User: What is the target, and where does the binder sit on it?

Target: MTLSALRLQLERVVAPSRVEADRLATGLAALDAALRGGLPRGQVTELAGPMGAGATTLLHHLVARAREAGWWVACVDATRTLAPRDWAPLAAGEGFTVVRPRAAARGAWCADVLLRSGAWPLVVLDGAPPLPRPVAVRLATLAREKDVAFVVVSHDPAAAPLGAAIRLGVTRRARRWRGGPARRPPIEVTVEKGGERVRLELDDIVPLPPRLAVHDEAPDRRGAGWQDGSATRPATRGPS

Starting minibinder: MISIKILLILFLLFKEGPLTVTFTGPNGERFYADGTPRPESVEMEIFQITPDGEFFIAYFRLKDREEMERFFRRI

Co-folded model of the target and the binder:
């Protein structure tokens, strides 16, 4: 079977997820108001902020809201910093997928495949190197054509702008956190593009657990020992 | 149980190079797949992640259209 024939078969088998809402409500009232109901399918949203500023915490919150709404979600973890164990609570039920390329530069190609499939109303690309403009344009076109909310998380402040329809800046505001009961500065989100320009603090978002080192999930059992175990197949037919 | 949708997407992802995918099943099962392109095929291994460890589920080597169709129908 040629690659083109496989792609046609994939499109026939992987019907687009039937999600009626055209926007993902964030559950943050001020942000939803500024974005006219939330993150739109068919457009690119950029979360921009240095490591440790809370962009991943915001991302976790957004993914949690999508999962609660029954959306299938696929994440490309290009830097291998989003370990599946850290995100396990979001994995309840079918439709949560994490793709971890060996090289961060391949993250955009992984996103391309996921977008073309049309199976996920939410696709996330986290930790890829800055995207060349032709690549960014292609991914945005795919998101529009497949009606996918495409979220790109950017941690490099020196990178050229992505050109996304929506840009959310994420920082922590240490000076404004003086004397509070919280131990960490609150996460500040600014709508920089694609909505009413607002700035809000996210005191209600539960922080992610401390980041774990990237873990090798592949077993060390490759090779001859692998052949001693019979392959165990799941049930070969669909639900009875 | 692993969806045919996921298997087709895994094949497409792995055909262009090695990478790791984790995904969930209908009953909240957690799986990961590790795949490697070969000159004439794609090899992939699927494991279930549990609190007690990672357990081998399946090995696929998909050489051509007929093998893919057989595996997709059986799974």
């Amino acid at each position: 079977m040629t690659l083109s024939a496989l792609r046609l078969q994939l499109e026939r088998v992987v019907a687009p997820s039937r999600v009626e809402a055209d926007r993902l409500a964030t559950g943050l009232a001020a942000l939803d108001a500024a974005l006219r109901g939330g993150l739109p399918r068919g457009q690119v949203t950029e979360l921009a902020g240095p490591m440790g500023a809370g962009a991943t915490t915001l991302l976790h919150h957004l993914v949690a809201r999508a999962r609660e709404a029954g959306w299938w979600v696929a994440c490309v973890d290009a830097t291998r910093t989003l370990a599946p164990r850290d995100w396990a609570p979001l994995a309840a039920g079918e439709g949560f997928t994490v793709v971890r390329p060996r090289a961060a530069a391949r993250g955009a190609w992984c996103a391309d495949v996921l977008l073309r499939s049309g199976a996920w109303p939410l696709v996330v690309l986290d930790g890829a190197p800055p995207l060349p403009r032709p690549v960014a344009v292609r991914l945005a076109t795919l998101a529009r054509e497949k009606d996918v909310a495409f979220v790109v998380v950017s941690h490099d402040p020196a990178a050229a702008p992505l050109g996304a329809a929506i840009r959310l800046g994420v920082t922590r505001r240490a000076r404004r956190w003086r004397g509070g009961p919280a131990r960490r500065p609150p996460i500040e989100v600014t709508v920089e593009k694609g909505g009413e320009r607002v700035r809000l603090e996210l005191d209600d978002i539960v922080p992610l657990p401390p980041r774990l080192a990237v873990h090798d999930e592949a077993p060390d059992r490759r090779g001859a020992g692998w052949q001693d175990g019979s392959a165990t197949r799941p049930a070969t037919r669909g639900p009875s | 149980m692993i969806s045919i949708k996921i298997l087709l997407i895994l094949f497409l992802l792995f055909k262009e190079g090695p990478l790791t995918v984790t995904f969930t099943g209908p009953n909240g099962e957690r799986f990961y797949a590790d795949g490697t392109p070969r000159p004439e095929s794609v090899e992939m291994e699927i494991f279930q992640i549990t609190p007690d460890g990672e357990f081998f589920i399946a090995y696929f080597r998909l050489k051509d259209r007929e093998e893919m169709e057989r595996f997709f129908r059986r799974i």

Expert: The target is RecA from a Gemmatimonadota bacterium, possibly just one domain of it. The 75-residue binder lays its first strand along target Phe96 to Arg100, and its first helix against target Trp109, Val113 and Trp120. All structures and binding effects here are predictions, with no binder made or tested.

User: What does p.Arg65Glu do to the binder?

Expert: It ranks lower than the starting design, which remains the parent sequence. Arg65, in the binder's second helix, has no stable contact with the target, and the variant cannot be placed reliably. The charge reversal may matter, but no lost contact explains the result.

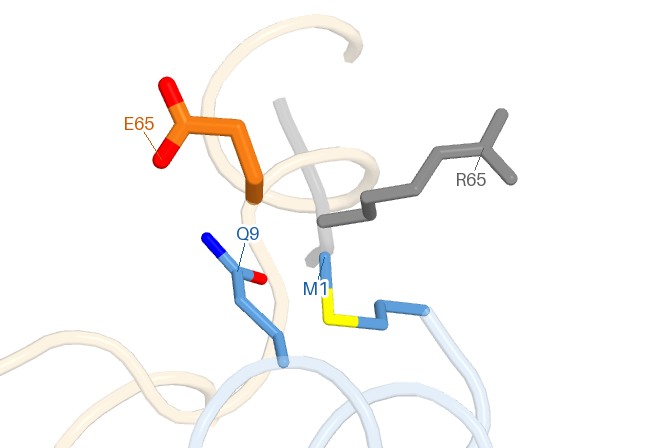
Replacement p.Arg65Glu on the parent's pose near target Met1 and Gln9, with the old side chain gray, the new one orange and target residues blue. Each close-up shows one of several predicted models, with close polar atoms joined by dashes; the discussion ignores those that don't recur across predictions.

User: How about p.Thr22Tyr together with p.Pro26Ser?

Expert: This variant is expected to be a stronger binder and becomes the parent sequence. In the first strand, Thr22 touches target Pro84 and forms a backbone hydrogen bond with Val98. Tyr22 keeps both and also reaches target Trp87 and Arg100, surfaces that suit an aromatic ring. In the following loop, Ser26 only grazes target Glu94, where proline rested, and binder Gly25 loses its backbone bond to Glu94 as the pose shifts. Neither replacement can be credited alone.

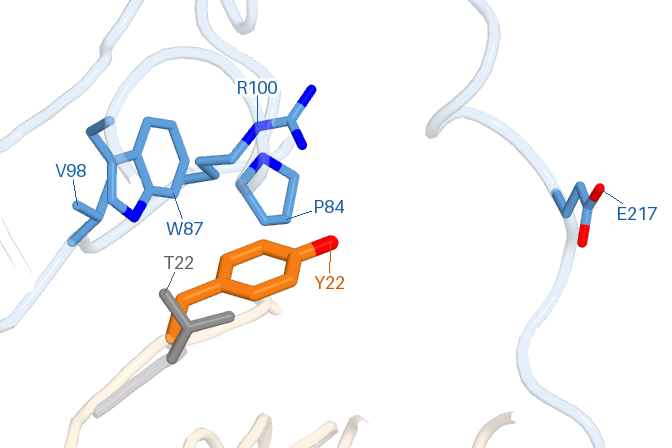
Replacement p.Thr22Tyr with target Pro84, Trp87, Val98 and Arg100.

User: And p.Leu13Val with p.Gly25Tyr?

Expert: The pair is predicted to weaken binding greatly and is dropped. Leu13, in the first helix, nestles against target Val99, Cys110 and Val113, while Gly25 brushes Gly93 and Glu94. The variant has no dependable pose. Valine may be too short, or tyrosine too bulky at the strand's end, but the trial cannot separate these possibilities.

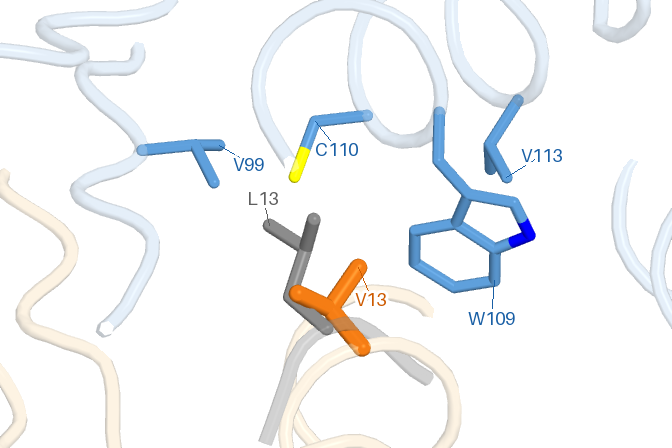
Replacement p.Leu13Val with target Val99, Trp109, Cys110 and Val113.

User: What happens with p.Glu43Asp?

Expert: It is inferior by the score, so the parent stays. Neither acid at this third-strand position holds onto the target. The pose shifts and binder Lys5 loses touch with target Ala119, so the cost may be indirect.

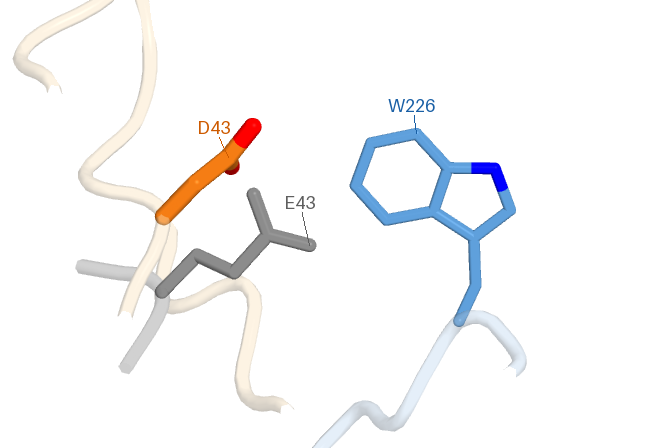
Replacement p.Glu43Asp with target Trp226.

User: How does p.Phe60Tyr fare?

Expert: It gives a poorer predicted binder and is not kept. Neither ring at this fourth-strand position makes lasting contact with the target. The binder moves somewhat, but the contacts leave the decline unexplained.

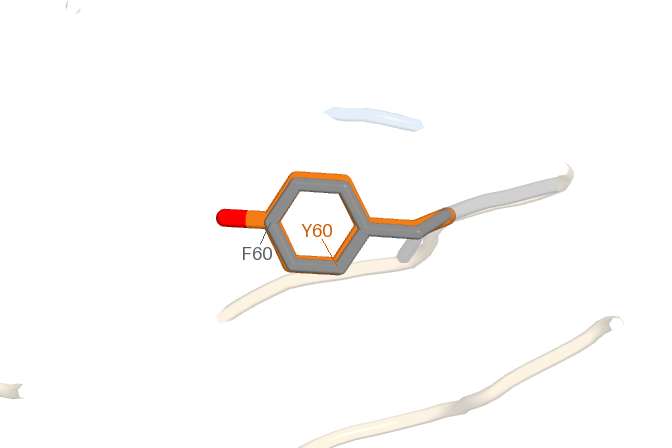
Replacement p.Phe60Tyr, with the old binder laid onto the new pose and no target residue close enough to draw.

User: What about p.Arg61Gln?

Expert: That ranks far lower, and Arg61 stays. This fourth-strand arginine has no persistent partner on the target, yet with neutral glutamine the binder's placement becomes uncertain. The contacts do not show why.

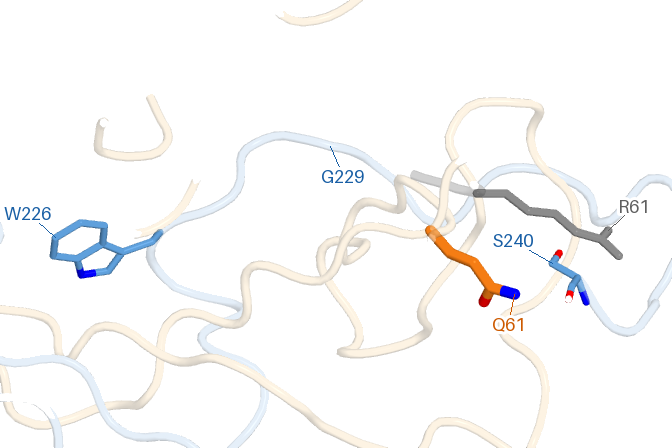
Replacement p.Arg61Gln with target Trp226, Gly229 and Ser240.

User: What is the effect of p.Tyr22Glu?

Expert: A much weaker binder is expected, so tyrosine is retained. Tyr22 lies against target Pro84, Trp87 and Arg100, whereas glutamate yields no trustworthy pose. Both threonine and tyrosine are accommodated here, which suggests that this largely nonpolar patch dislikes a negative charge, even with Arg100 nearby.

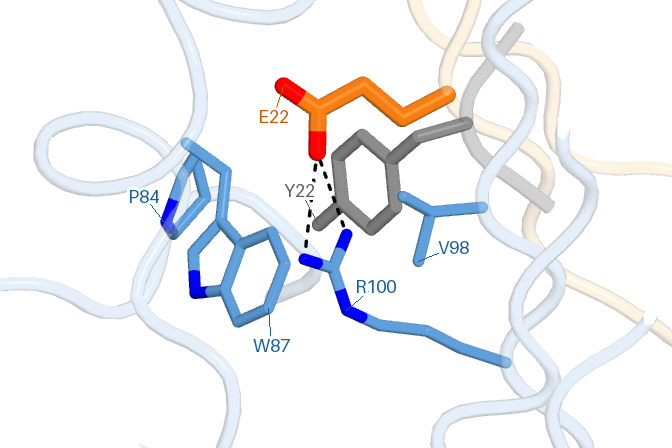
Replacement p.Tyr22Glu with target Pro84, Trp87, Val98 and Arg100.

User: Suppose p.Glu43Arg and p.Glu45Tyr go in together?

Expert: The combination ranks lower and is set aside. Neither third-strand glutamate engages the target steadily. In a shifted pose, Arg43 just skims target Ser240 and Tyr45 skims Gly238, at the end of the target chain. These glancing contacts apparently offer little, and neither replacement can be singled out.

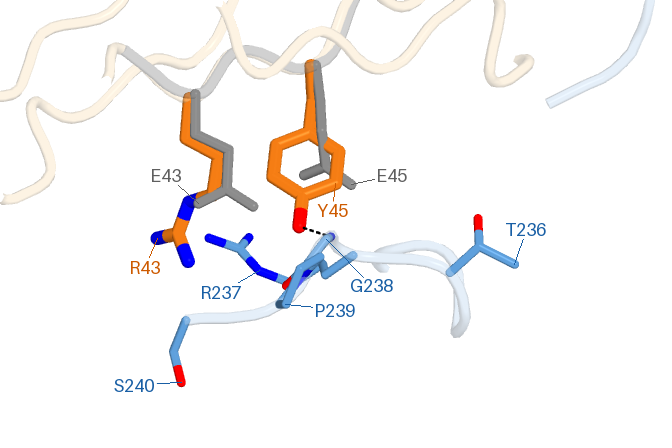
Replacements p.Glu43Arg and p.Glu45Tyr near target Thr236 to Ser240, with the old binder laid onto the new pose.

User: What comes of p.Phe71Met?

Expert: It is far inferior by the score, leaving the parent unchanged. Phe71, in the second helix, makes no consistent target contact. With methionine, the binder adopts a different pose, in which Met71 hardly reaches target Arg116 and Arg138. The ring may support the binder's own fold, though the contacts cannot establish that.

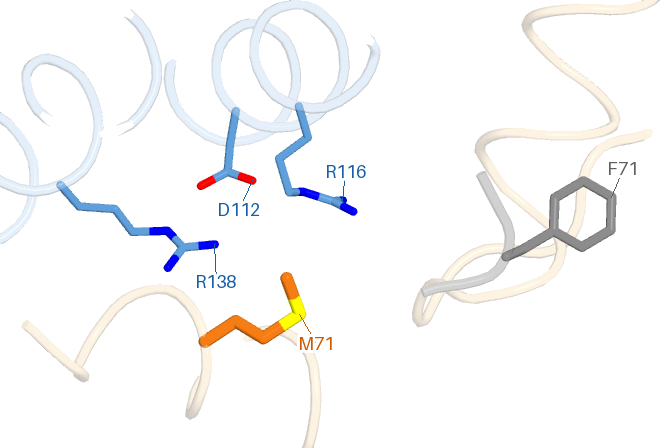
Replacement p.Phe71Met near target Asp112, Arg116 and Arg138, with the old binder laid onto the new pose.

User: And p.Phe23Tyr?

Expert: The result is a much poorer predicted binder, which is discarded. Phe23, in the first strand, rests on target Thr97. Tyr23 has no regular contact, and the binder sits in another arrangement altogether. Perhaps the added hydroxyl finds neither room nor a hydrogen-bond partner where the strands meet.

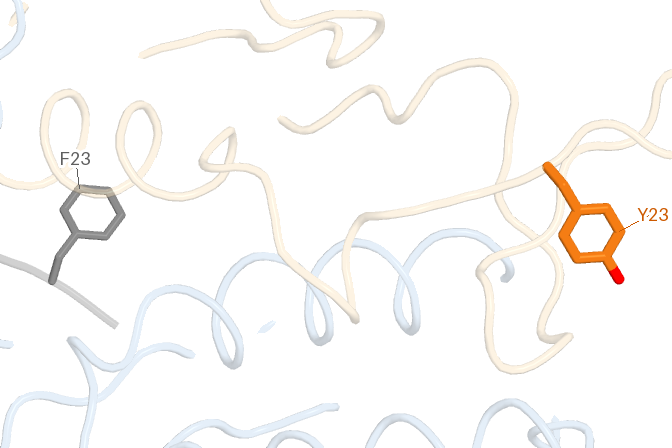
Replacement p.Phe23Tyr, with the old binder laid onto the new pose and no target residue within drawing range.

User: Where does p.Ile9Thr land?

Expert: It ranks higher and joins the parent sequence. Ile9, in the first helix, touches target Ser117 and Trp120, while Thr9 keeps only Trp120 as the pose adjusts. A smaller, more polar side chain may let the helix settle more comfortably, but the contacts alone do not account for the gain.

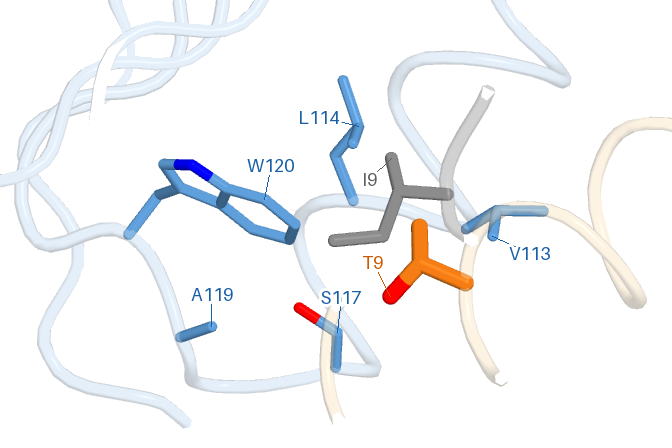
Replacement p.Ile9Thr with target Val113, Leu114, Ser117, Ala119 and Trp120.

User: What does p.Phe72Met do?

Expert: It is predicted to strengthen binding and is carried forward. Phe72, in the second helix, leans on target Leu6, whereas Met72 only brushes Arg12. As the pose shifts, binder Met1 gains contact with target Glu11, and binder Ile2 meets Leu10 and forms a backbone hydrogen bond with Gln9. Flexible methionine may allow the opening stretches of the two chains to pair.

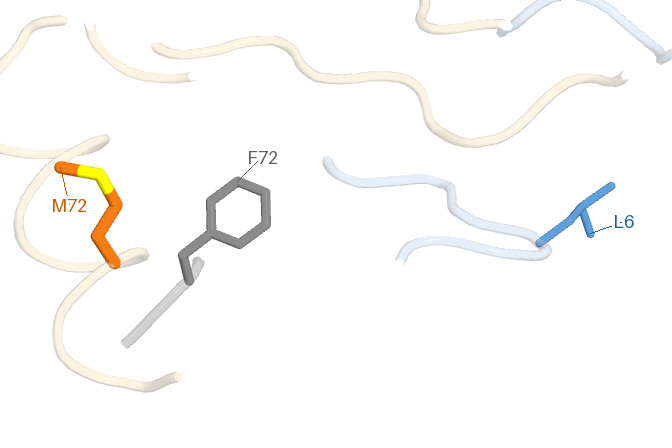
Replacement p.Phe72Met with target Leu6.

User: How does p.Phe60Tyr fare in this parent?

Expert: It is expected to be a weaker binder here too, so phenylalanine stays. Phe60 now sits against target Leu3 and Leu8, contacts that Tyr60 fails to keep. The pose moves, binder Met1 leaves target Glu11, and binder Ile2 loses its backbone bonds to Gln9 and Glu11. A hydroxyl suits leucines poorly, but tyrosine also loses in the earlier parent without those contacts, so an effect within the binder is possible.

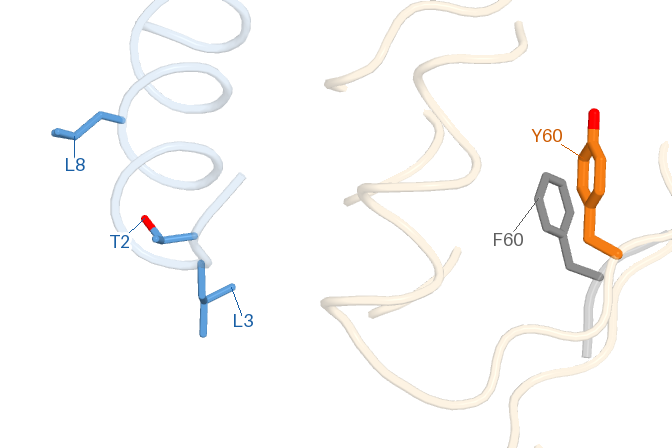
Replacement p.Phe60Tyr with target Thr2, Leu3 and Leu8.

User: What about p.Thr24Ser?

Expert: This is predicted to weaken binding sharply and is not adopted. Thr24, in the first strand, touches target Ala91, hydrogen-bonds to the backbone of Gly93, Gly95 and Phe96, and pairs its own backbone with Phe96. With serine, no convincing pose emerges. The hydroxyl survives, so threonine's methyl group probably matters, filling space and orienting that hydroxyl.

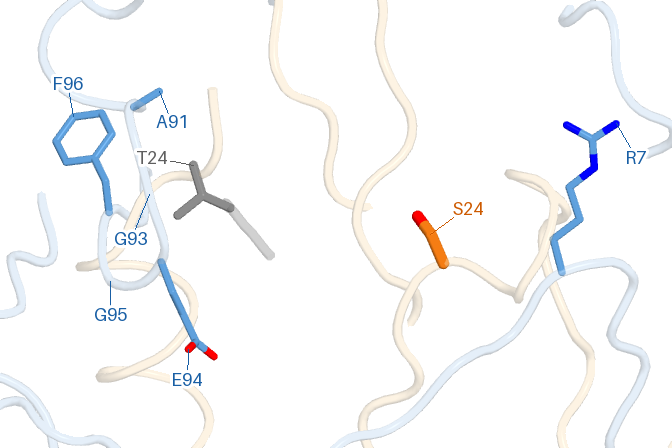
Replacement p.Thr24Ser on the parent's pose, with target Ala91 and Gly93 to Phe96.

User: How does p.Ile6Glu turn out?

Expert: It ranks much lower, and the parent stands. Ile6, in the first helix, lies against target Trp72, while the glutamate variant cannot be positioned with confidence. The likely cause is a charge where a hydrophobic side chain covers an aromatic ring.

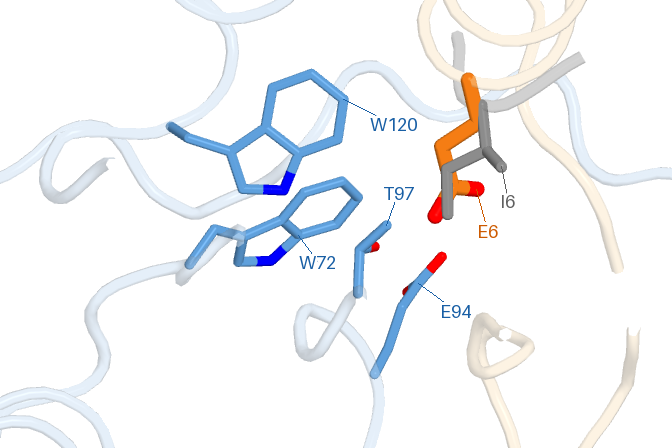
Replacement p.Ile6Glu on the parent's pose, with target Trp72, Glu94, Thr97 and Trp120.

User: And p.Arg30Phe?

Expert: By the score it is greatly inferior, so arginine remains. Arg30, in the second strand, has no enduring target contact in this parent, yet phenylalanine leaves the pose unresolved. Losing the charge or exposing a greasy ring could be responsible, but the contacts give no answer.

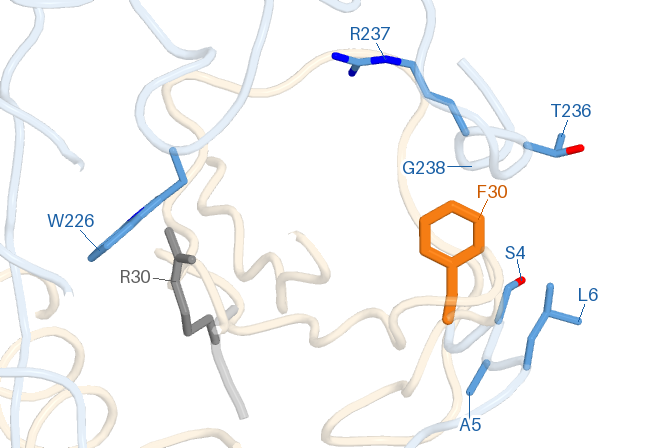
Replacement p.Arg30Phe on the parent's pose, with target Ser4 to Leu6, Trp226 and Thr236 to Gly238.

User: Which design is best overall?

Expert: The one carrying p.Ile9Thr, p.Thr22Tyr, p.Pro26Ser and p.Phe72Met. It ranks far higher than the start, and its interface is predicted with confidence.

Its sequence is: MISIKILLTLFLLFKEGPLTVYFTGSNGERFYADGTPRPESVEMEIFQITPDGEFFIAYFRLKDREEMERFMRRI

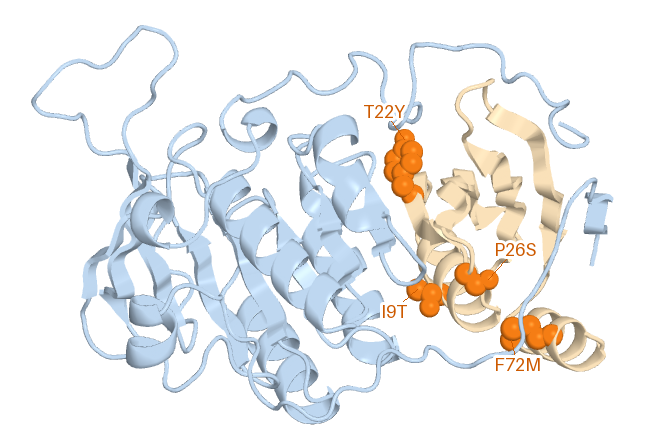
The whole final complex, with the target pale blue, the binder pale orange and side chains that differ from the start as orange spheres.

User: What does this target want from a binder?

Expert: The predictions favor backbone pairing supported by close nonpolar contacts. Binder Thr20, Tyr22 and Thr24 pair with target Arg100, Val98 and Phe96. Position 24 favors threonine over serine, and 23 phenylalanine over tyrosine. Position 22 suits an uncharged side chain, with tyrosine finally resting on target Arg100 and Trp226.

In the binder's first helix, the favored design has hydrophobic Ile6 on target Trp72, small Thr9 on Trp120, and Leu13 against Val99, Cys110 and Val113.

The target's first dozen residues offer another surface. Binder Ile2, Ile4, Ile57, Tyr59 and Arg61 form backbone bonds there, while Phe60 and Phe71 cover its leucines. Nearby, position 72 favors methionine over phenylalanine. Binder Glu54 adds a salt bridge to target Arg233, though no trial probes it.

The predictions argue against glutamate at binder positions 6 and 22, and against added ring hydroxyls at 23 and 60. They also favor keeping binder Arg30, Glu43, Arg61 and Arg65, since a residue without steady target contact is not necessarily free to change.